Student: The target is a pyridoxamine 5'-phosphate oxidase N-terminal domain-containing protein from Acidobacteriota.

Target sequence: MSNPMPPEIHGQKYICLTTFRKSGAGVSTPVWFGEDAGKVYVMTRSDSGKYKRLRNNPQVQIAACTIRGKIKGPQFPATVRILPSEDWLHAKQTIHRKYWLARVPFLWSKNNVYLEIVVRDTQTS

Starting nanobody binder: QLQLVESGGGLVQAGGSLRLSCTASGSTYMMGWFRQGPGKEREFVASLSVSRGNTYYADSVKGRFTISRDNAKNTLYLQMNSLKSEDTAVYYCAAVPGIRDGAMEPHWGKGTRVTVSS

Modelled complex:
């Protein structure tokens, strides 16, 4: 059974994605996100700091936020998977349904990659 | 604080034409037009990249509407020809001042009303 989407994240316009440096210091950015089947999808650039940090450490936190990054709810620990290209279409569609700017072709870049984020289950089996 | 001011809306007979204008108070990366018809959600109409001039149109307006920009006046235009009753809406100018890796939200004008009568 996949983890359910936290109600504090579901339907929100933005989440703040916190990625971590090797030092343990967090870097938070507001992101567009799509959702499907309890999973969160995010588009980022492969030349971004968030992508570099995720290649080193896929453990993140997410929280609902404003466009300016003001946190609106609890932090959730989550794990990121950098998606292979065959999975990009689905991720892209969940985001494009939600944000008109994501659908404008010239905002797309050949450096765009897609992330799958799943909130970690803190209960042990 | 980017401000967008639309003008040029009005009442027009089906088959007629209107030109909408939108003047931006500052630098923009991309500009576009959206519309909201009675009882409908706001929908995309057309967009233009300021730096490259690339345009993109919703299928429902292709061939009838033309988006353009006067860089010297910092003004976006929407030429609307062959208007139909389903084009009746409030038309909103939208702009993004820059691109960043992360969430972006467009700035919106207050809108200009277009009514197409039979």
């Amino acid at each position: 059974m996949s983890n359910p989407m936290p109600p504090e994240i579901h339907g929100q316009k933005y989440i703040c994605l916190t990625t971590f440096r090797k030092s343990g210091a967090g870097v938070s950015t507001p992101v567009w996100f799509g959702e499907d089947a309890g999973k969160v999808y995010v588009m980022t650039r492969s030349d971004s700091g968030k992508y570099k940090r995720l290649r080193n450490n896929p453990q993140v936190q997410i929280a609902a936020c404003t466009i300016r990054g003001k946190i609106k709810g609890p932090q959730f620990p989550a794990t990121v998977r950098i998606l292979p290209s065959e999975d990009w279409l689905h991720a892209k569609q969940t985001i494009h349904r939600k944000y008109w700017l994501a659908r404008v072709p010239f905002l797309w870049s050949k450096n765009n990659v897609y992330l799958e984020i799943v909130v970690r289950d803190t209960q042990t089996s | 604080q980017l401000q967008l001011v639309e003008s040029g809306g009005g009442l027009v007979q089906a088959g007629g034409s209107l030109r909408l204008s939108c003047t931006a108070s500052g630098s923009t990366y991309m500009m576009g037009w959206f519309r909201q018809g009675p009882g409908k959600e706001r929908e995309f109409v057309a967009s233009l990249s300021v730096s490259r001039g690339n345009t993109y149109y919703a299928d429902s307006v292709k061939g009838r509407f033309t988006i353009s920009r006067d860089n010297a006046k910092n003004t976006l235009y929407l030429q609307m020809n062959s208007l139909k009753s389903e084009d009746t809406a409030v038309y909103y100018c939208a702009a993004v001042p820059g691109i960043r890796d992360g969430a972006m939200e467009p700035h919106w004008g207050k809108g200009t009303r277009v009514t197409v009568s039979s």

All the structures and binding outcomes here are computed predictions, and none is a measurement.

Should the binder's D101Q variant bind worse than the starting design?

Tutor: Yes, it is predicted to bind worse. The edit trades a negative charge for a longer, neutral amide. Neither design can be placed reliably on the target, so contacts cannot explain the decline.

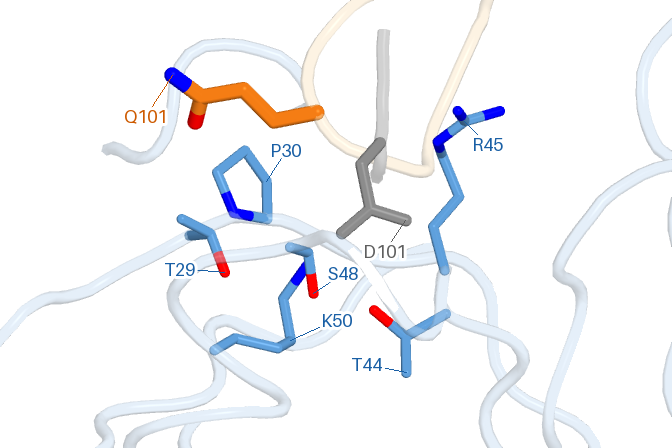
Binder edit D101Q, with the old side chain in gray, the new one in orange, and target residues including T44, R45 and K50 in blue. Throughout, dashed lines are the polar contacts of just the one model drawn; some don't hold up in repeat predictions, and the text doesn't count them.

Student: Would D101S be worth keeping?

Tutor: No, predicted binding declines with it. Serine is smaller and also uncharged, which hints that the charge matters, though there is still no dependable pose to check. The starting design remains the current lead.

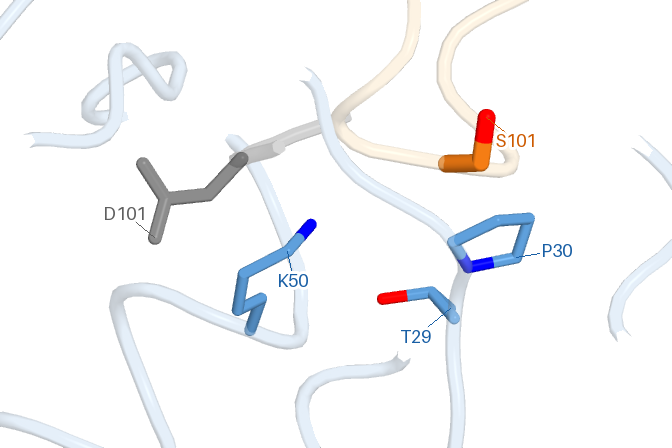
D101S with target T29, P30 and K50, the old binder laid onto the new pose.

Student: How would binding shift with P106W?

Tutor: It is expected to weaken. A large aromatic side chain replaces proline, and the binder's position stays uncertain, leaving no contacts to interpret.

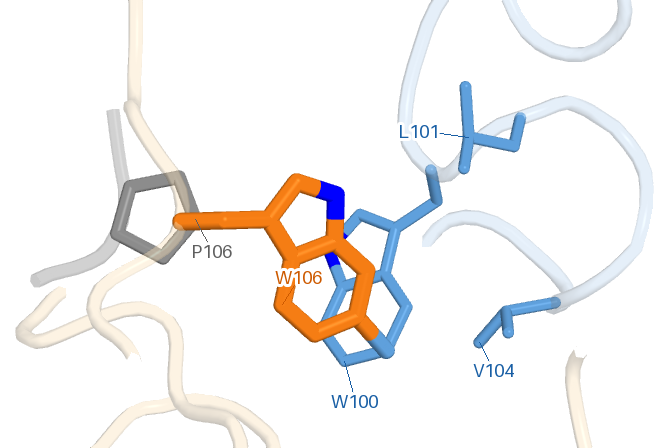
P106W with target W100, L101 and V104.

Student: Is it true that P106D would impair recognition of the target?

Tutor: Not true; predicted recognition improves greatly. The binder now takes up a well-defined pose, in which its D106 forms a salt bridge with target K13 and rests against target L101. Tryptophan also removes the proline without helping, so the gain plausibly comes from putting an acid beside the lysine. This variant becomes the current lead.

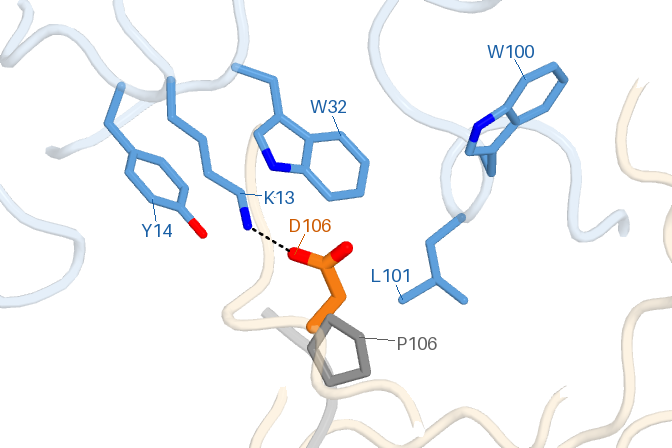
P106D with target residues including K13, W100 and L101.

Student: Is binding better after D101K, or not?

Tutor: It is predicted to be far worse. In the current lead, binder D101 makes salt bridges with target R45 and K50. It also hydrogen-bonds to target T44 and the backbone of R45, packing against both. Lysine would bring a positive charge to that already positive patch, a likely reason the variant has no settled pose.

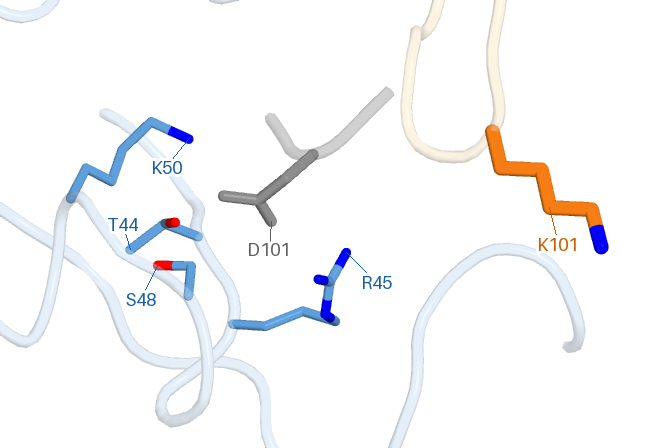
D101K laid onto the earlier pose, with target T44, R45, S48 and K50.

Student: Does binding survive A103T intact?

Tutor: No, modelled binding weakens sharply. Binder A103 nestles against target Y14, V31 and W32, whereas the threonine variant cannot be placed with confidence. Its hydroxyl may be poorly suited to this largely nonpolar spot.

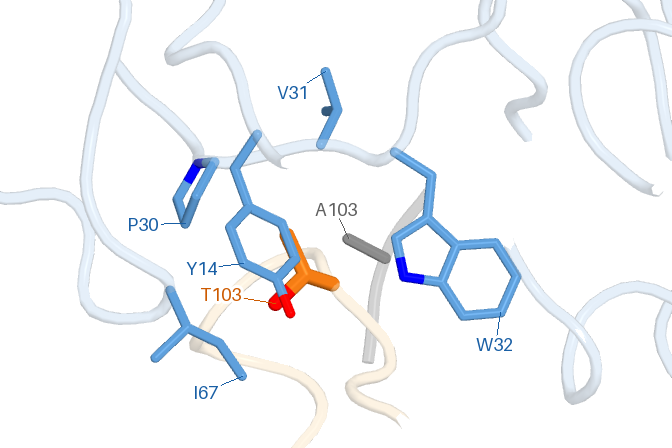
A103T with target residues including Y14, V31 and W32.

Student: Should the G102Y variant bind worse than the current lead?

Tutor: Yes, far worse in the prediction. Binder G102 makes a backbone-to-backbone hydrogen bond with target W32, and with tyrosine the pose becomes unreliable. Glycine, having no side chain, probably allows a close approach or a backbone bend that tyrosine cannot match.

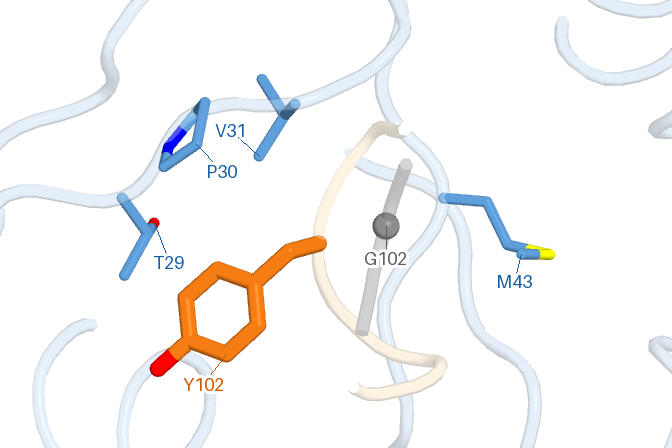
G102Y with target T29, P30, V31 and M43.

Student: If M104A were adopted, would it be worth keeping?

Tutor: Yes, predicted binding improves. Binder M104 lies against target W32 and L107, while its backbone hydrogen-bonds to target Y14 and W32. Alanine keeps all of this except the L107 contact. Meanwhile, binder I99 comes to touch target L107, and binder W108 meets target L101. The smaller side chain may let its neighbours settle closer. M104A joins P106D in the current lead.

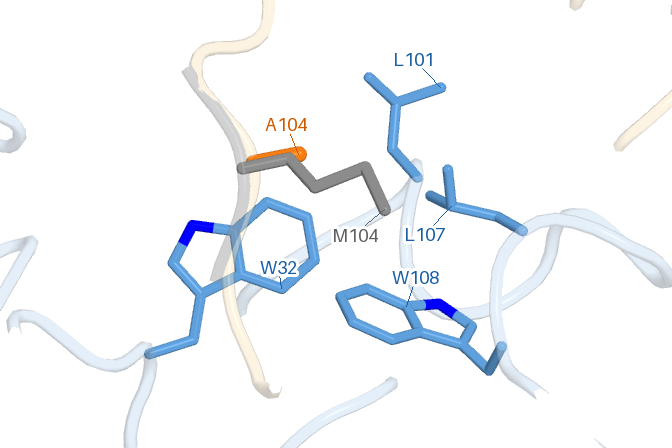
M104A with target W32, L101, L107 and W108.

Student: How would binding shift if the binder took on G102D?

Tutor: It is expected to weaken greatly. The pose that pairs binder G102 with the backbone of target W32 gives way to an uncertain one. Aspartate and tyrosine differ widely in size and charge, so the likely common problem is losing glycine.

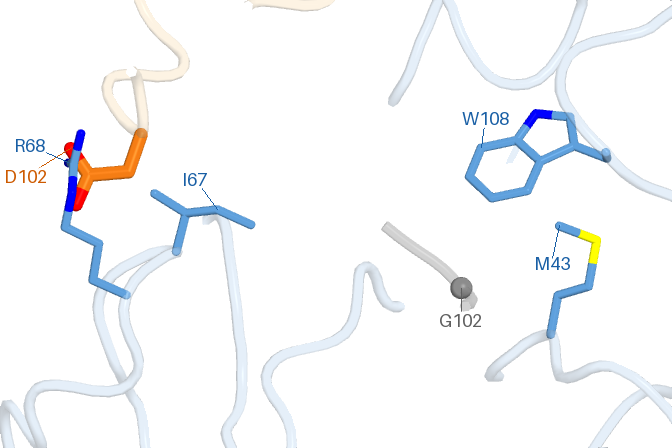
G102D laid onto the earlier pose, with target M43, I67, R68 and W108.

Student: Suppose I say R100D would impair recognition. True?

Tutor: True, predicted recognition is badly impaired. Binder R100 lies along target I67 and hydrogen-bonds to its backbone, while the variant has no trustworthy pose. Aspartate is much shorter and lacks arginine's hydrogen-bond donors, so it probably cannot do either job.

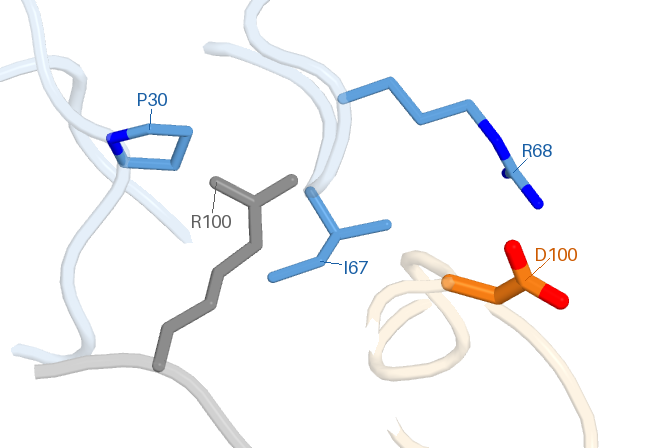
R100D laid onto the earlier pose, with target P30, I67 and R68.

Student: Is binding better after A104L, or not?

Tutor: No, it is computed to be far worse. Binder A104 touches target W32 and holds target Y14 and W32 through backbone hydrogen bonds; with leucine, no clear pose emerges. Size alone is an incomplete explanation, because methionine does support a pose here. Branched leucine may crowd a space that flexible methionine can adapt to and alanine fits easily.

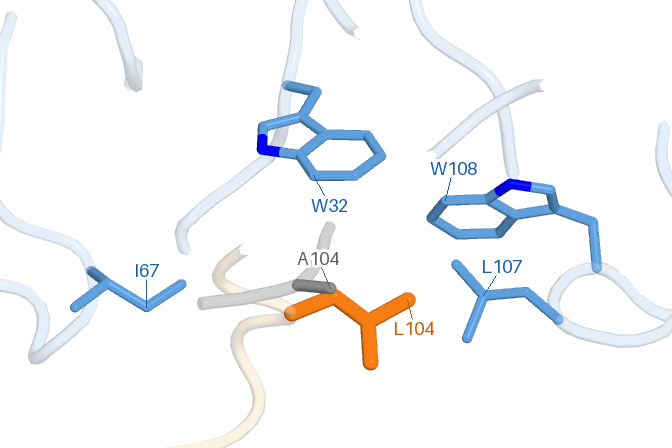
A104L laid onto the earlier pose, with target W32, I67, L107 and W108.

Student: With alanine now at binder position 104, does binding survive G102Y intact?

Tutor: No, predicted binding again falls steeply. Binder G102 still pairs with the backbone of target W32 in the current lead, and the tyrosine variant again lacks a reliable placement. Trimming the nearby methionine apparently does not relieve the need for glycine.

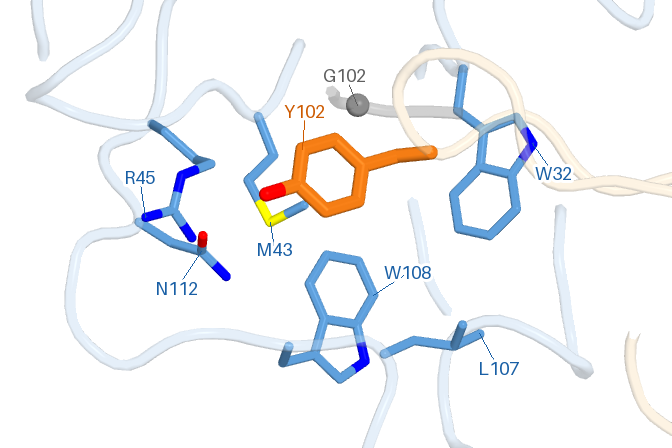
G102Y with target residues including W32, M43, R45 and W108.

Student: Should we expect R100F to bind worse than the current lead?

Tutor: Yes, it is predicted to bind far worse, and its pose is uncertain. Phenylalanine offers bulk for packing, but its ring cannot replace arginine's hydrogen bond to the backbone of target I67. Together with R100D, this suggests that the position needs both reach and a donor.

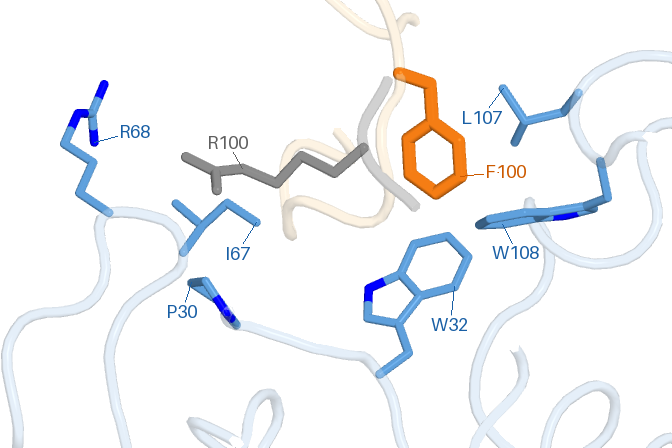
R100F laid onto the earlier pose, with target residues including W32, I67 and R68.

Student: Would A103V be worth keeping for binding purposes?

Tutor: Not especially; predicted binding barely changes. In the current lead, binder A103 touches target V31 and W32, and valine extends this to target Y14, P30 and I67. Losses elsewhere may cancel the gain: binder F34 leaves target V104, binder F44 leaves target P105, and binder A104 loses its backbone hydrogen bond to target Y14.

Valine resembles threonine in shape, which fits the idea that polarity is the trouble with A103T, although that variant also has methionine at 104. The current lead keeps alanine.

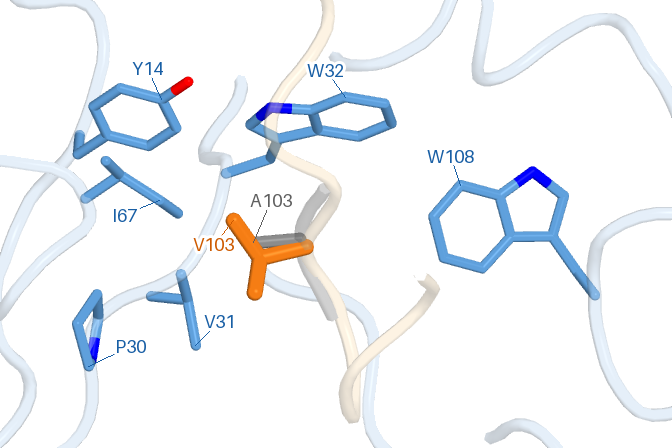
A103V with target residues including Y14, P30, V31, W32 and I67.

Student: How would binding shift with E105P?

Tutor: It is predicted to weaken greatly. Binder E105 forms a salt bridge with target R68 and leans on target I67, whereas the variant finds no dependable pose. Proline both removes the charge and restricts the backbone, and either could be responsible.

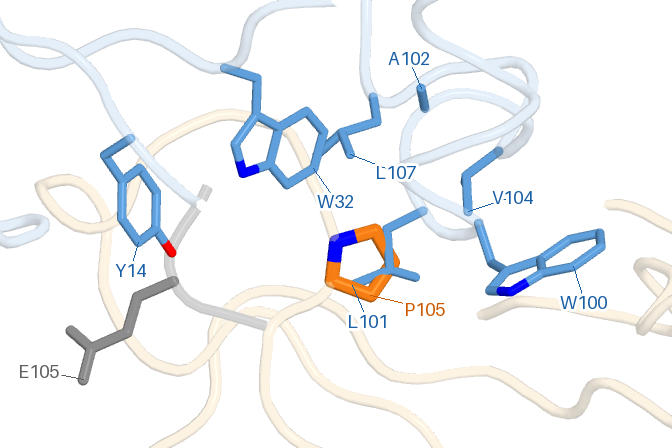
E105P laid onto the earlier pose, with target residues including Y14, W32, W100 and L101.

Student: True or not: Y56F would impair recognition?

Tutor: Not true; modelled recognition stays about steady. Either ring sits against target F106, suggesting that the tyrosine hydroxyl adds little. Binder F34 loses contact with target W100, and binder F44 with target P105, at no evident cost. The current lead keeps tyrosine.

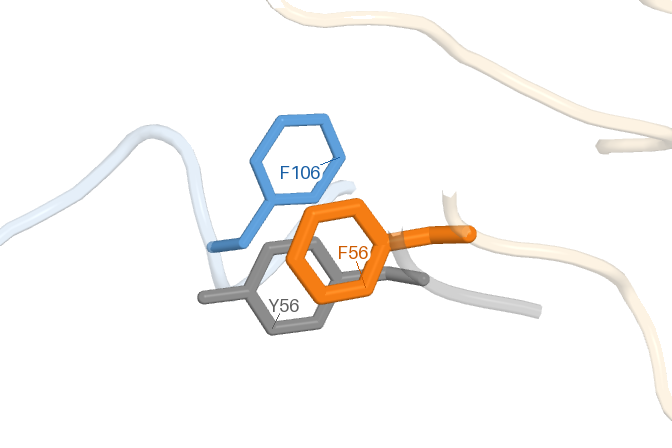
Y56F with target F106.

Student: Is binding better after S47F, or not?

Tutor: Better, according to the prediction. Binder S47 touches only target F106, while phenylalanine spans target L101 and F106. Binder F44 also shifts from target P105 to F106, binder V96 gains target L101, and binder A104 gains target W108. The ring probably fills space against this hydrophobic surface that small, polar serine leaves open. S47F is carried forward.

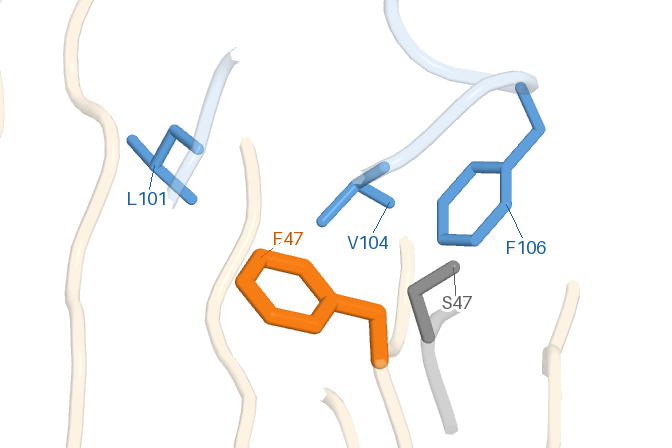
S47F with target L101, V104 and F106.

Student: Which variant is best overall?

Tutor: The one combining P106D, M104A and S47F. It is predicted to bind far better than the starting design, with a confidently modelled interface.

Its sequence: QLQLVESGGGLVQAGGSLRLSCTASGSTYMMGWFRQGPGKEREFVAFLSVSRGNTYYADSVKGRFTISRDNAKNTLYLQMNSLKSEDTAVYYCAAVPGIRDGAAEDHWGKGTRVTVSS

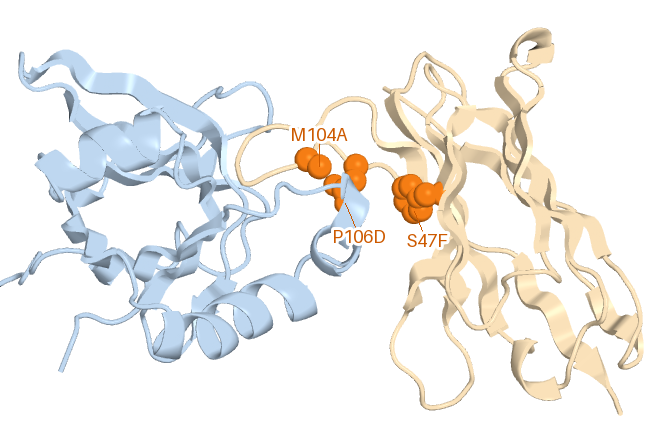
The whole final complex, with the target in pale blue, the binder in pale orange, and the side chains changed by S47F, M104A and P106D as orange spheres.

Student: What does this target want from a binder?

Tutor: The predictions favor acidic side chains facing its positive charges: binder D101 at target R45 and K50, binder E105 at target R68, and binder D106 at target K13. Binder position 100 instead favors arginine, which reaches the backbone of target I67 despite the like charge of target R68 nearby.

Around target W32, they favor small residues that appear to let the backbone approach and hydrogen-bond: glycine at binder position 102, alanine or valine at 103, and alanine at 104.

They also favor nonpolar cover for the target's W100, L101, V104, F106 and L107. Binder F34, F44, F47, V96, I99 and W108 supply much of it, with either tyrosine or phenylalanine at 56, though of these only positions 47 and 56 are probed by edits.

The changes they disfavor are removing or reversing the charge at binder position 101, replacing glycine at 102, and placing aspartate or phenylalanine at 100, threonine at 103, leucine at 104, proline at 105, or proline or tryptophan at 106.